Q: The target is a MazF family transcriptional regulator from Lactobacillaceae.

Target sequence: MSKYPLQGDVIIIDAEPHAGRESGGHDVESGNIRRHMVVMSSDDYNRRTGLVLALPITTSDRASGSPAYYPILIPGGRNGVKGYVFLWQLQNYDYIARHGRVVNRISTNQYQDLLLNVKDMLDI

Starting nanobody, numbered sequentially along the chain: EVQLLESGGGEVQPGGSLRLSCAASGFTFSGYLMSWYRQAPGKQREWVSTISKKGSTAYAESVKGRFTISRDNAKNTLYLQMSSLRAEDTAVYYCARRRIYPRGLSPDDFYVWGQGTLVTVKP

This is the structural model for those sequences.
């Protein structure tokens, strides 16, 4: 079992502290500082650096402005994920220091679609 | 202001072909990722295909090899060439401008959808 996540993994991490418009914890006011994210960075990057480049997922109705984009529904009981991927916040986090845990994985085709958005954001 | 107008839907026999078009106005078409989605009766809207500003493409597994997305930036038009059509392809097809980031940095609704065009593949 890998200590570090793989490309396309859905992880949960401690997302606090955050600043400004950065995505933070799921419900910070009630003490829930965790957030689901999709790992975009390569397996080699993750292993060698201990970091991830990842896109946050939200379950908030506030993200209904993006519902046609990525309704994520990944079955798995307690590890199932339903929500929306935010494509404009590619975040760089220390996976271990933020107590990361792999909970699921997106499909290869979904990963390729998300990668097109990341490339577009970087103009490549 | 921003508008997407789909056309080209209709009835077709299994194994047939259709070409959908989406005319865009009110924004710089060449500067955006564009996608096709579809929604069958009683089902959730599903992603079909995406094309980037530079022409890179991605397809849902269910349509890969049968559908081809393309764009003509000079005509502000997105296309979906559909071939080898099957009954499960019956749906309303929607053109969508994929937003990368909101105007003013808000994640509020920046998705622009067309009205849809109906494709019916006879059993």
């Amino acid at each position: 079992m890998s200590k570090y996540p793989l490309q396309g993994d859905v992880i949960i991490i401690d997302a606090e502290p955050h600043a400004g418009r950065e995505s933070g914890g799921h419900d910070v006011e009630s003490g829930n500082i965790r957030r689901h994210m999709v790992v975009m960075s390569s397996d080699d990057y993750n292993r060698r650096t201990g970091l991830v480049l990842a896109l946050p997922i939200t379950t908030s109705d506030r993200a209904s402005g993006s519902p046609a984009y990525y309704p994520i529904l990944i079955p798995g009981g307690r590890n199932g994920v339903k929500g929306y991927v935010f494509l404009w916040q590619l975040q760089n986090y220390d996976y271990i220091a933020r107590h990361g845990r792999v909970v699921n994985r997106i499909s290869t085709n979904q990963y390729q679609d998300l990668l097109l958005n990341v490339k577009d954001m970087l103009d490549i | 202001e921003v508008q997407l107008l789909e056309s080209g839907g209709g009835e077709v026999q299994p194994g047939g072909s259709l070409r959908l078009s989406c005319a865009a106005s009110g924004f710089t078409f060449s500067g955006y990722l564009m996608s096709w989605y579809r929604q069958a009766p009683g089902k959730q809207r599903e992603w079909v295909s995406t094309i980037s500003k530079k022409g890179s493409t991605a397809y849902a597994e269910s349509v890969k090899g049968r559908f081809t997305i393309s764009r003509d930036n000079a005509k502000n038009t997105l296309y979906l060439q559909m071939s080898s059509l099957r009954a499960e392809d019956t749906a309303v097809y929607y053109c969508a401008r994929r937003r990368i980031y909101p105007r003013g940095l808000s994640p509020d609704d920046f998705y622009v959808w067309g009205q849809g065009t109906l494709v019916t593949v006879k059993p």

A: All structures and binding outcomes here are computed predictions, with no measurements behind them.

Q: Where does the Y101R variant land relative to the starting nanobody?

A: Below it in predicted binding, so the starting design remains the parent, the best design so far. The binder's Tyr101, in CDR3, only grazes target Trp88. With a flexible, positively charged arginine replacing the ring, the binder cannot be placed reliably on the target. So faint an original contact does not explain the loss.

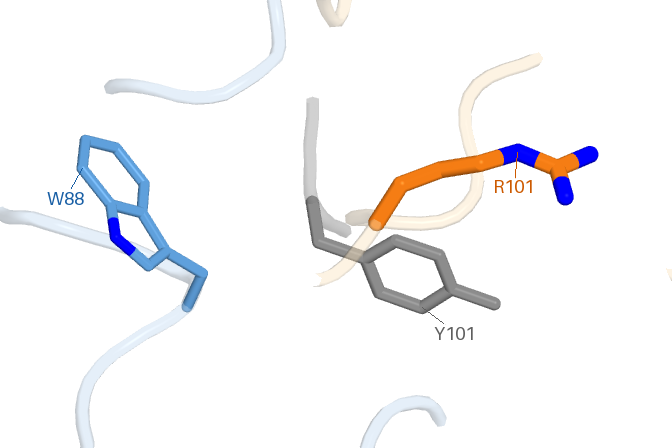
Y101R is shown with target Trp88, with the old side chain in gray, the new one in orange and the target in blue. Each close-up shows one of several predicted models, with close polar atoms joined by dashes; only those that persist from model to model count as bonds in the text.

Q: Does G104Y, also in CDR3, improve, impair or maintain binding?

A: It likely maintains it. The binder's Gly104 has no lasting contact with the target, whereas the tyrosine rests against target Arg21. Aromatic rings often pair well with arginine, but this contact brings no clear predicted benefit, and the parent keeps its glycine.

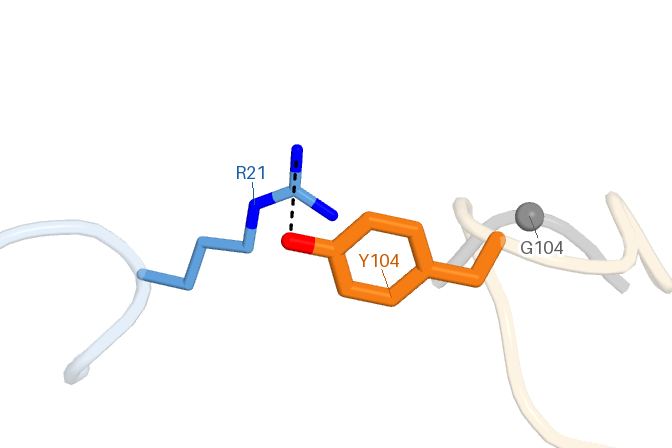
G104Y is shown with target Arg21.

Q: Does Y111N weaken the interaction?

A: Yes, it is predicted to, and the parent stays. Tyr111 in the binder's CDR3 just brushes target Gly65, and the smaller, polar asparagine leaves the binding arrangement uncertain. The ring may help shape CDR3 in this parent, though the contacts do not establish that.

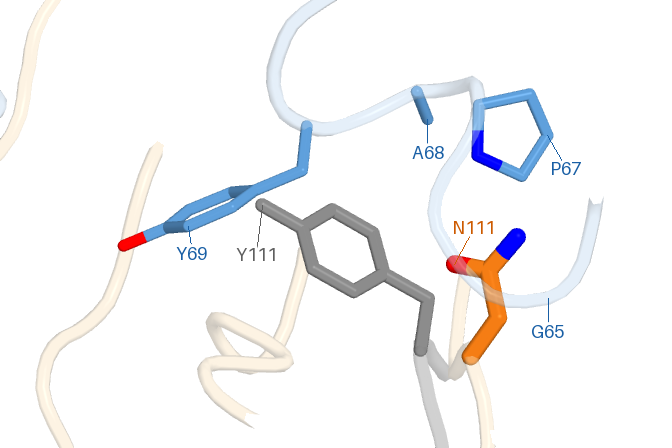
Y111N is laid onto the parent's pose, with target Gly65, Pro67, Ala68 and Tyr69.

Q: True or false: P107E strengthens binding.

A: False; predicted binding gets weaker, so the proline stays. The binder's Pro107 makes no consistent target contact, yet the glutamate variant has no dependable placement. Proline restricts the backbone, so replacing it may loosen CDR3, or the added charge may be unwelcome.

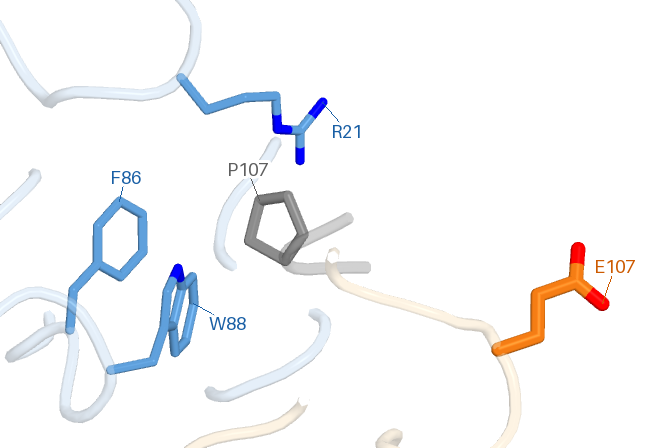
P107E is laid onto the parent's pose, with target Arg21, Phe86 and Trp88.

Q: Does I100W favour binding or disfavour it?

A: Neither, the predictions suggest. Ile100 in CDR3 skims target Trp88, while the larger tryptophan lies against target Trp88, Asp120 and Met121. The binder's Glu61 also gains a hydrogen bond to target Asn109. The broader contact yields no clear advantage, and the substitution is not kept.

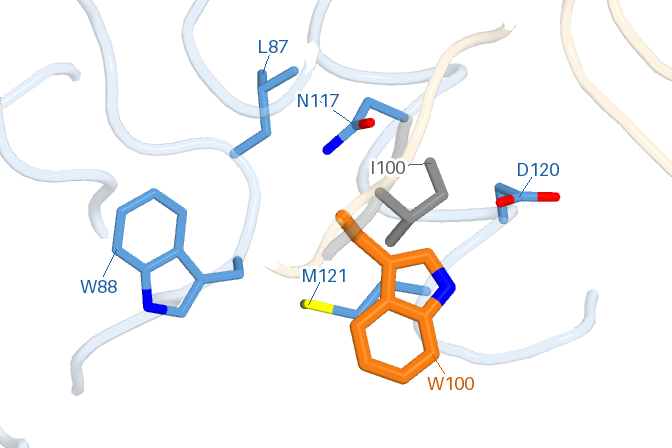
I100W is shown with target residues including Trp88, Asp120 and Met121.

Q: After T50F, does the binder attach better than before?

A: No, it is expected to attach less well. Thr50 in CDR2 hydrogen-bonds to Asp113 and sits against Leu116, both on a target helix. Phenylalanine has no hydroxyl and needs much more room, either of which could explain why no convincing bound arrangement emerges. The parent keeps threonine.

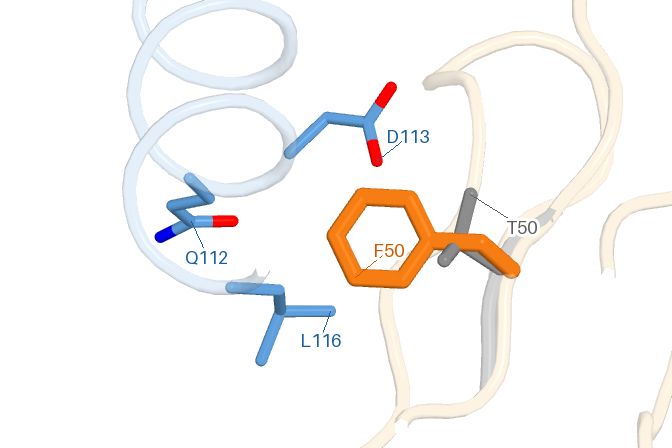
T50F is laid onto the parent's pose, with target Gln112, Asp113 and Leu116.

Q: Where does S56D+Y101R+Y111N land relative to the parent?

A: Above it in predicted binding, and it becomes the new parent. In CDR2, Asp56 grazes target Leu116 just as serine does. In CDR3, Arg101 gives up the tyrosine's faint contact with target Trp88, while Asn111 settles against the target's loop residues Pro67 and Ala68, replacing a light touch on Gly65.

Y101R and Y111N each fare worse alone, so their effects appear to depend on the surrounding sequence. No variant isolates S56D, and the gain can be credited only to the combination.

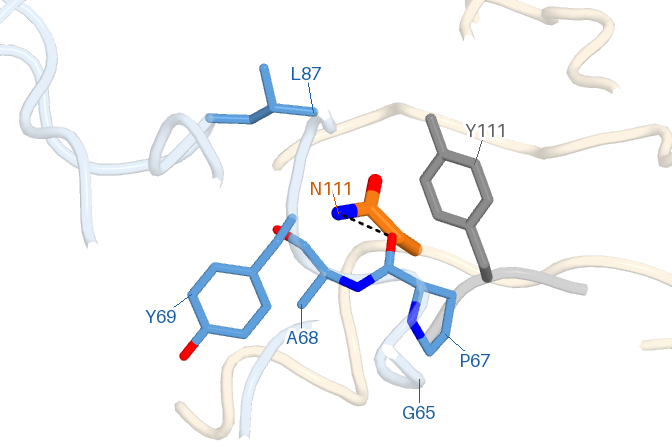
Y111N in the combined variant is shown with target residues including Gly65, Pro67 and Ala68.

Q: Is Y32S likely to improve, impair or maintain binding?

A: It likely improves it, and it is carried forward. Neither tyrosine nor serine at this CDR1 position holds a contact with the target. Elsewhere, the binder's neighbouring Leu33 gains packing against target Asn117, and its Glu61 gains a hydrogen bond to target Asn109. The effect is presumably indirect, with the smaller side chain letting the binder sit better along the helix.

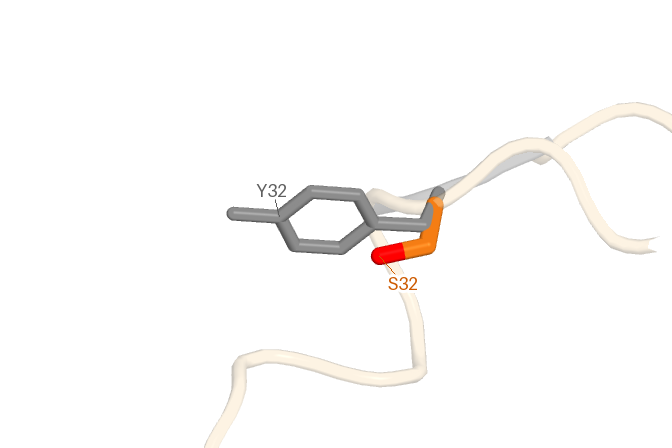
Y32S is shown, with no target residue near enough to draw.

Q: Does D108E weaken the interaction?

A: No, the modelled interaction is essentially unaffected. The substitution lengthens a CDR3 side chain while preserving its negative charge, and neither version engages the target consistently. The parent retains Asp108.

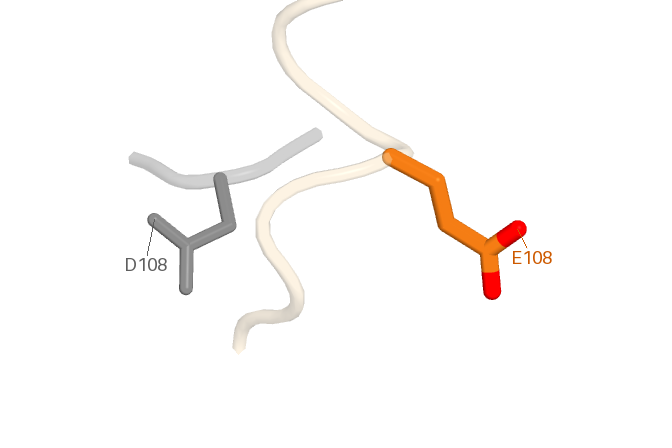
D108E is shown with the parent laid onto the new pose and no target residue within drawing range.

Q: True or false: R97L+I100L+F110L strengthens binding.

A: False; predicted binding is essentially unchanged, and none of these CDR3 substitutions is kept. Position 97 brushes target Pro67 with either side chain, and position 110 has no persistent target contact either way. The binder's Ile100 rests on target Trp88 in this parent, a contact that leucine loses. That packing may be dispensable, although opposing effects could cancel within the combination.

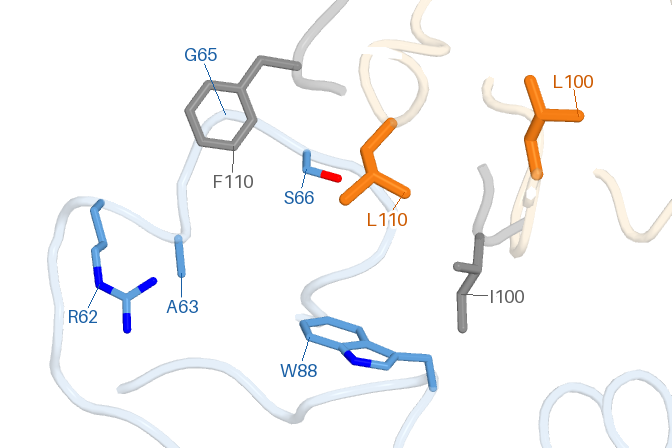
I100L and F110L are shown with target Arg62, Ala63, Gly65, Ser66 and Trp88.

Q: Does T50A favour binding or disfavour it?

A: It disfavours it in the predictions, so the binder's Thr50 stays. Alanine loses the hydrogen bond to target Asp113 and scarcely reaches either that residue or Leu116. Since both a larger and a smaller nonpolar side chain fare worse, this site seems to suit a compact residue that offers a hydroxyl to the carboxylate and some carbon surface to the leucine.

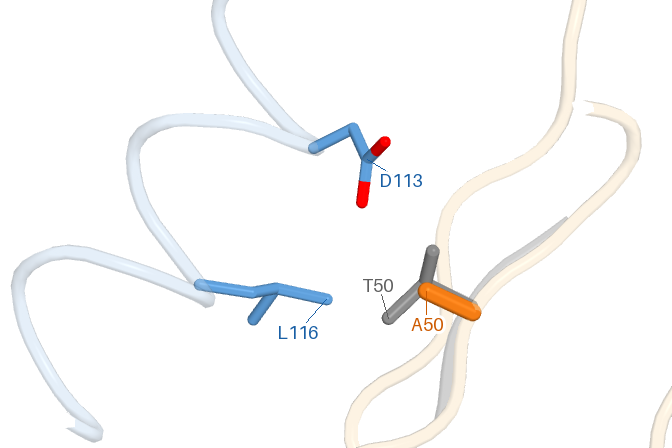
T50A is shown with target Asp113 and Leu116.

Q: Does the binder attach better after Y59H?

A: No, it is predicted to attach about as before, and the parent keeps Tyr59. This CDR2 residue has a backbone hydrogen bond to target Asn109, which histidine preserves. A bond made through the backbone can survive a change of side chain, which probably explains the tolerance. The binder's Ile100 also picks up contact with target Ala68, without evident benefit.

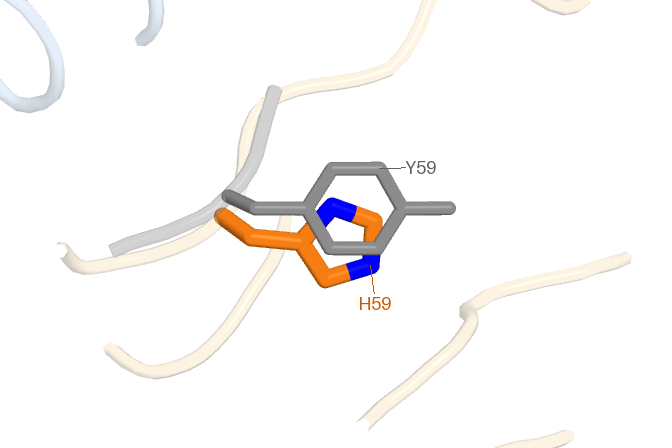
Y59H is shown, with no target residue close enough to include.

Q: Where does L33E land relative to the parent?

A: Far below it in predicted binding, so it is dropped. Leu33 in CDR1 lies against Leu116, Asn117 and Asp120 on the target helix. With glutamate there, the binder finds no well-defined position. A likely reason is that it replaces nonpolar packing with a negative charge, which is costly to bury and would be repelled by target Asp120.

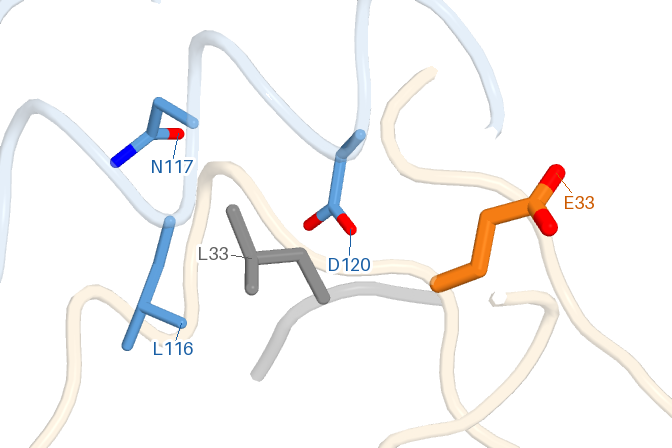
L33E is shown with target Leu116, Asn117 and Asp120.

Q: Does R98L improve, impair or maintain binding?

A: It likely impairs it severely, and Arg98 stays. This CDR3 arginine forms a salt bridge with target Asp113 and leans on target Tyr70. Leucine does neither, meeting target Ala68 instead as the binder shifts position.

The binder's Leu33, Gln44 and Trp47 lose their packing against target Asn117, Pro71 and Asn109, respectively. New contacts from its Tyr37 to target Pro67 and its Ser52 to target Leu116 do not compensate. Arginine's reach and charge seem to anchor the wider interface.

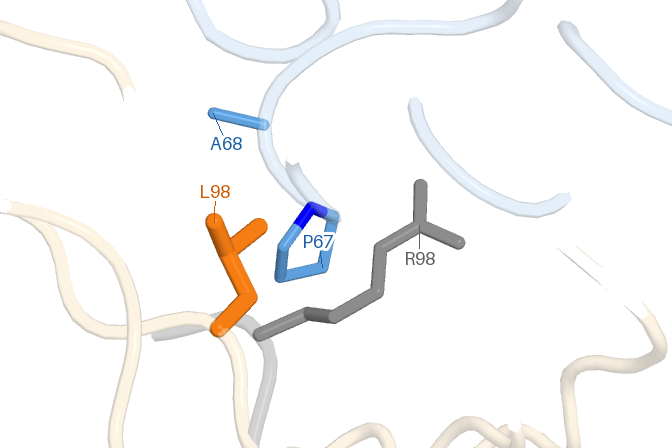
R98L is shown with the parent laid onto the new pose, alongside target Pro67 and Ala68.

Q: Does R99L, at the next position, weaken the interaction?

A: No, the computed interaction tightens, and this variant becomes the parent. The binder's Arg99 has no stable target contact, while leucine nestles against target Trp88, Asp120 and Met121. Tryptophan and methionine offer a nonpolar surface that suits leucine, so the gain could come from that packing, from removing an unpaired arginine, or from both.

The binder's framework adjusts too: Gln44 gains a hydrogen bond to the backbone of target Ile72 and contact with target Lys82, and Trp47 meets target Gln110. In exchange, the binder's Ala58 and Ile100 lose their packing against target Gln112 and Trp88, respectively, and its Trp113 loses a hydrogen bond to the backbone of target Gly65.

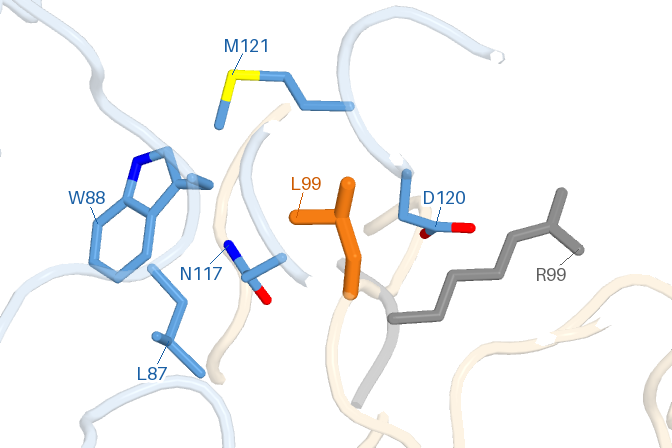
R99L is shown with target residues including Trp88, Asp120 and Met121.

Q: True or false: R97F strengthens binding.

A: False; modelled binding gets weaker, and the parent keeps Arg97. Both side chains at this CDR3 position only skim target Pro67, so the local contact explains little. The binder's Trp113 regains its bond to target Gly65, but the contacts just acquired by its Gln44 and Trp47 disappear. The rigid ring may disturb how the framework sits. Loss of charge is a less persuasive explanation, since leucine is tolerated here within R97L+I100L+F110L.

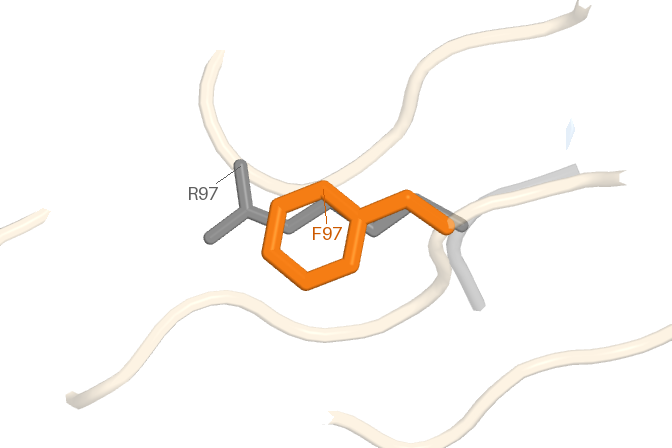
R97F is shown, with no target residue near enough to draw.

Q: Does L99N favour binding or disfavour it?

A: Neither, it seems from the predictions, so Leu99 stays. Asparagine gives up leucine's packing against target Trp88, Asp120 and Met121, keeping only a light touch on Asp120, while the binder's Ile100 returns to Trp88. That neighbour may compensate. Alternatively, the benefit of R99L may owe more to removing arginine than to adding a nonpolar side chain.

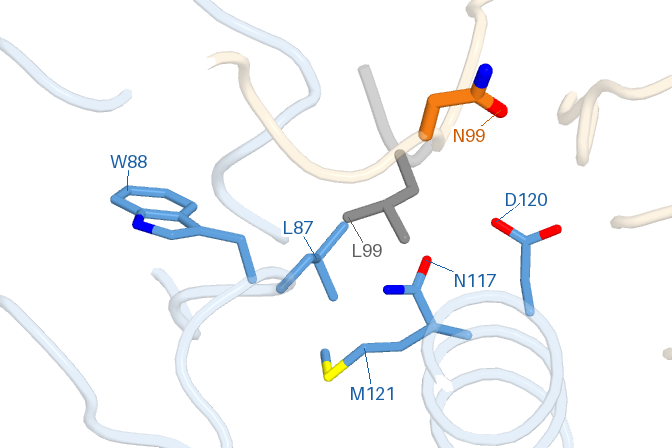
L99N is shown with target Leu87, Trp88, Asn117, Asp120 and Met121.

Q: Which design comes out best overall?

A: The one carrying Y32S+S56D+R99L+Y101R+Y111N. Its predicted binding is far better than that of the starting nanobody, and its interface is modelled with confidence.

Final sequence: EVQLLESGGGEVQPGGSLRLSCAASGFTFSGSLMSWYRQAPGKQREWVSTISKKGDTAYAESVKGRFTISRDNAKNTLYLQMSSLRAEDTAVYYCARRLIRPRGLSPDDFNVWGQGTLVTVKP

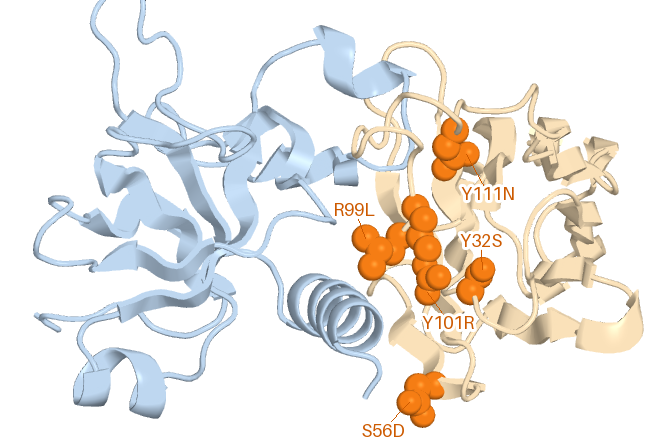
The whole final complex is shown with the target in pale blue, the binder in pale orange and the side chains that differ from the start as orange spheres.

Q: What does this target want from a binder?

A: The predictions favour a close chemical match to the target helix running from Asn109 to Met121. The binder does best with a long, positive Arg98 and a compact, hydroxyl-bearing Thr50, both engaging target Asp113, plus a nonpolar Leu33 against target Leu116, Asn117 and Asp120. Near target Trp88 and Met121, binder position 99 favours leucine over arginine, with uncharged asparagine doing about as well as leucine. Serine is favoured over tyrosine at 32, while Asp56, Arg101 and Asn111 are supported only as a set.

Other modelled contacts extend the interface, though no substitution tests them. The binder's Trp47 lies against the same helix, Glu61 hydrogen-bonds to target Asn109, and Lys53 pairs with target Asp123. Its Gln44 bonds to the target's strand backbone at Ile72 and Gly83, and its Trp113 covers target Gly65 to Pro67.

The predictions argue most strongly against an acidic residue at binder position 33 and against losing the arginine at 98. They also disfavour alanine or phenylalanine at 50, phenylalanine at 97 and glutamate at 107. Extra aromatic contact from 100 or 104 brings no clear predicted gain.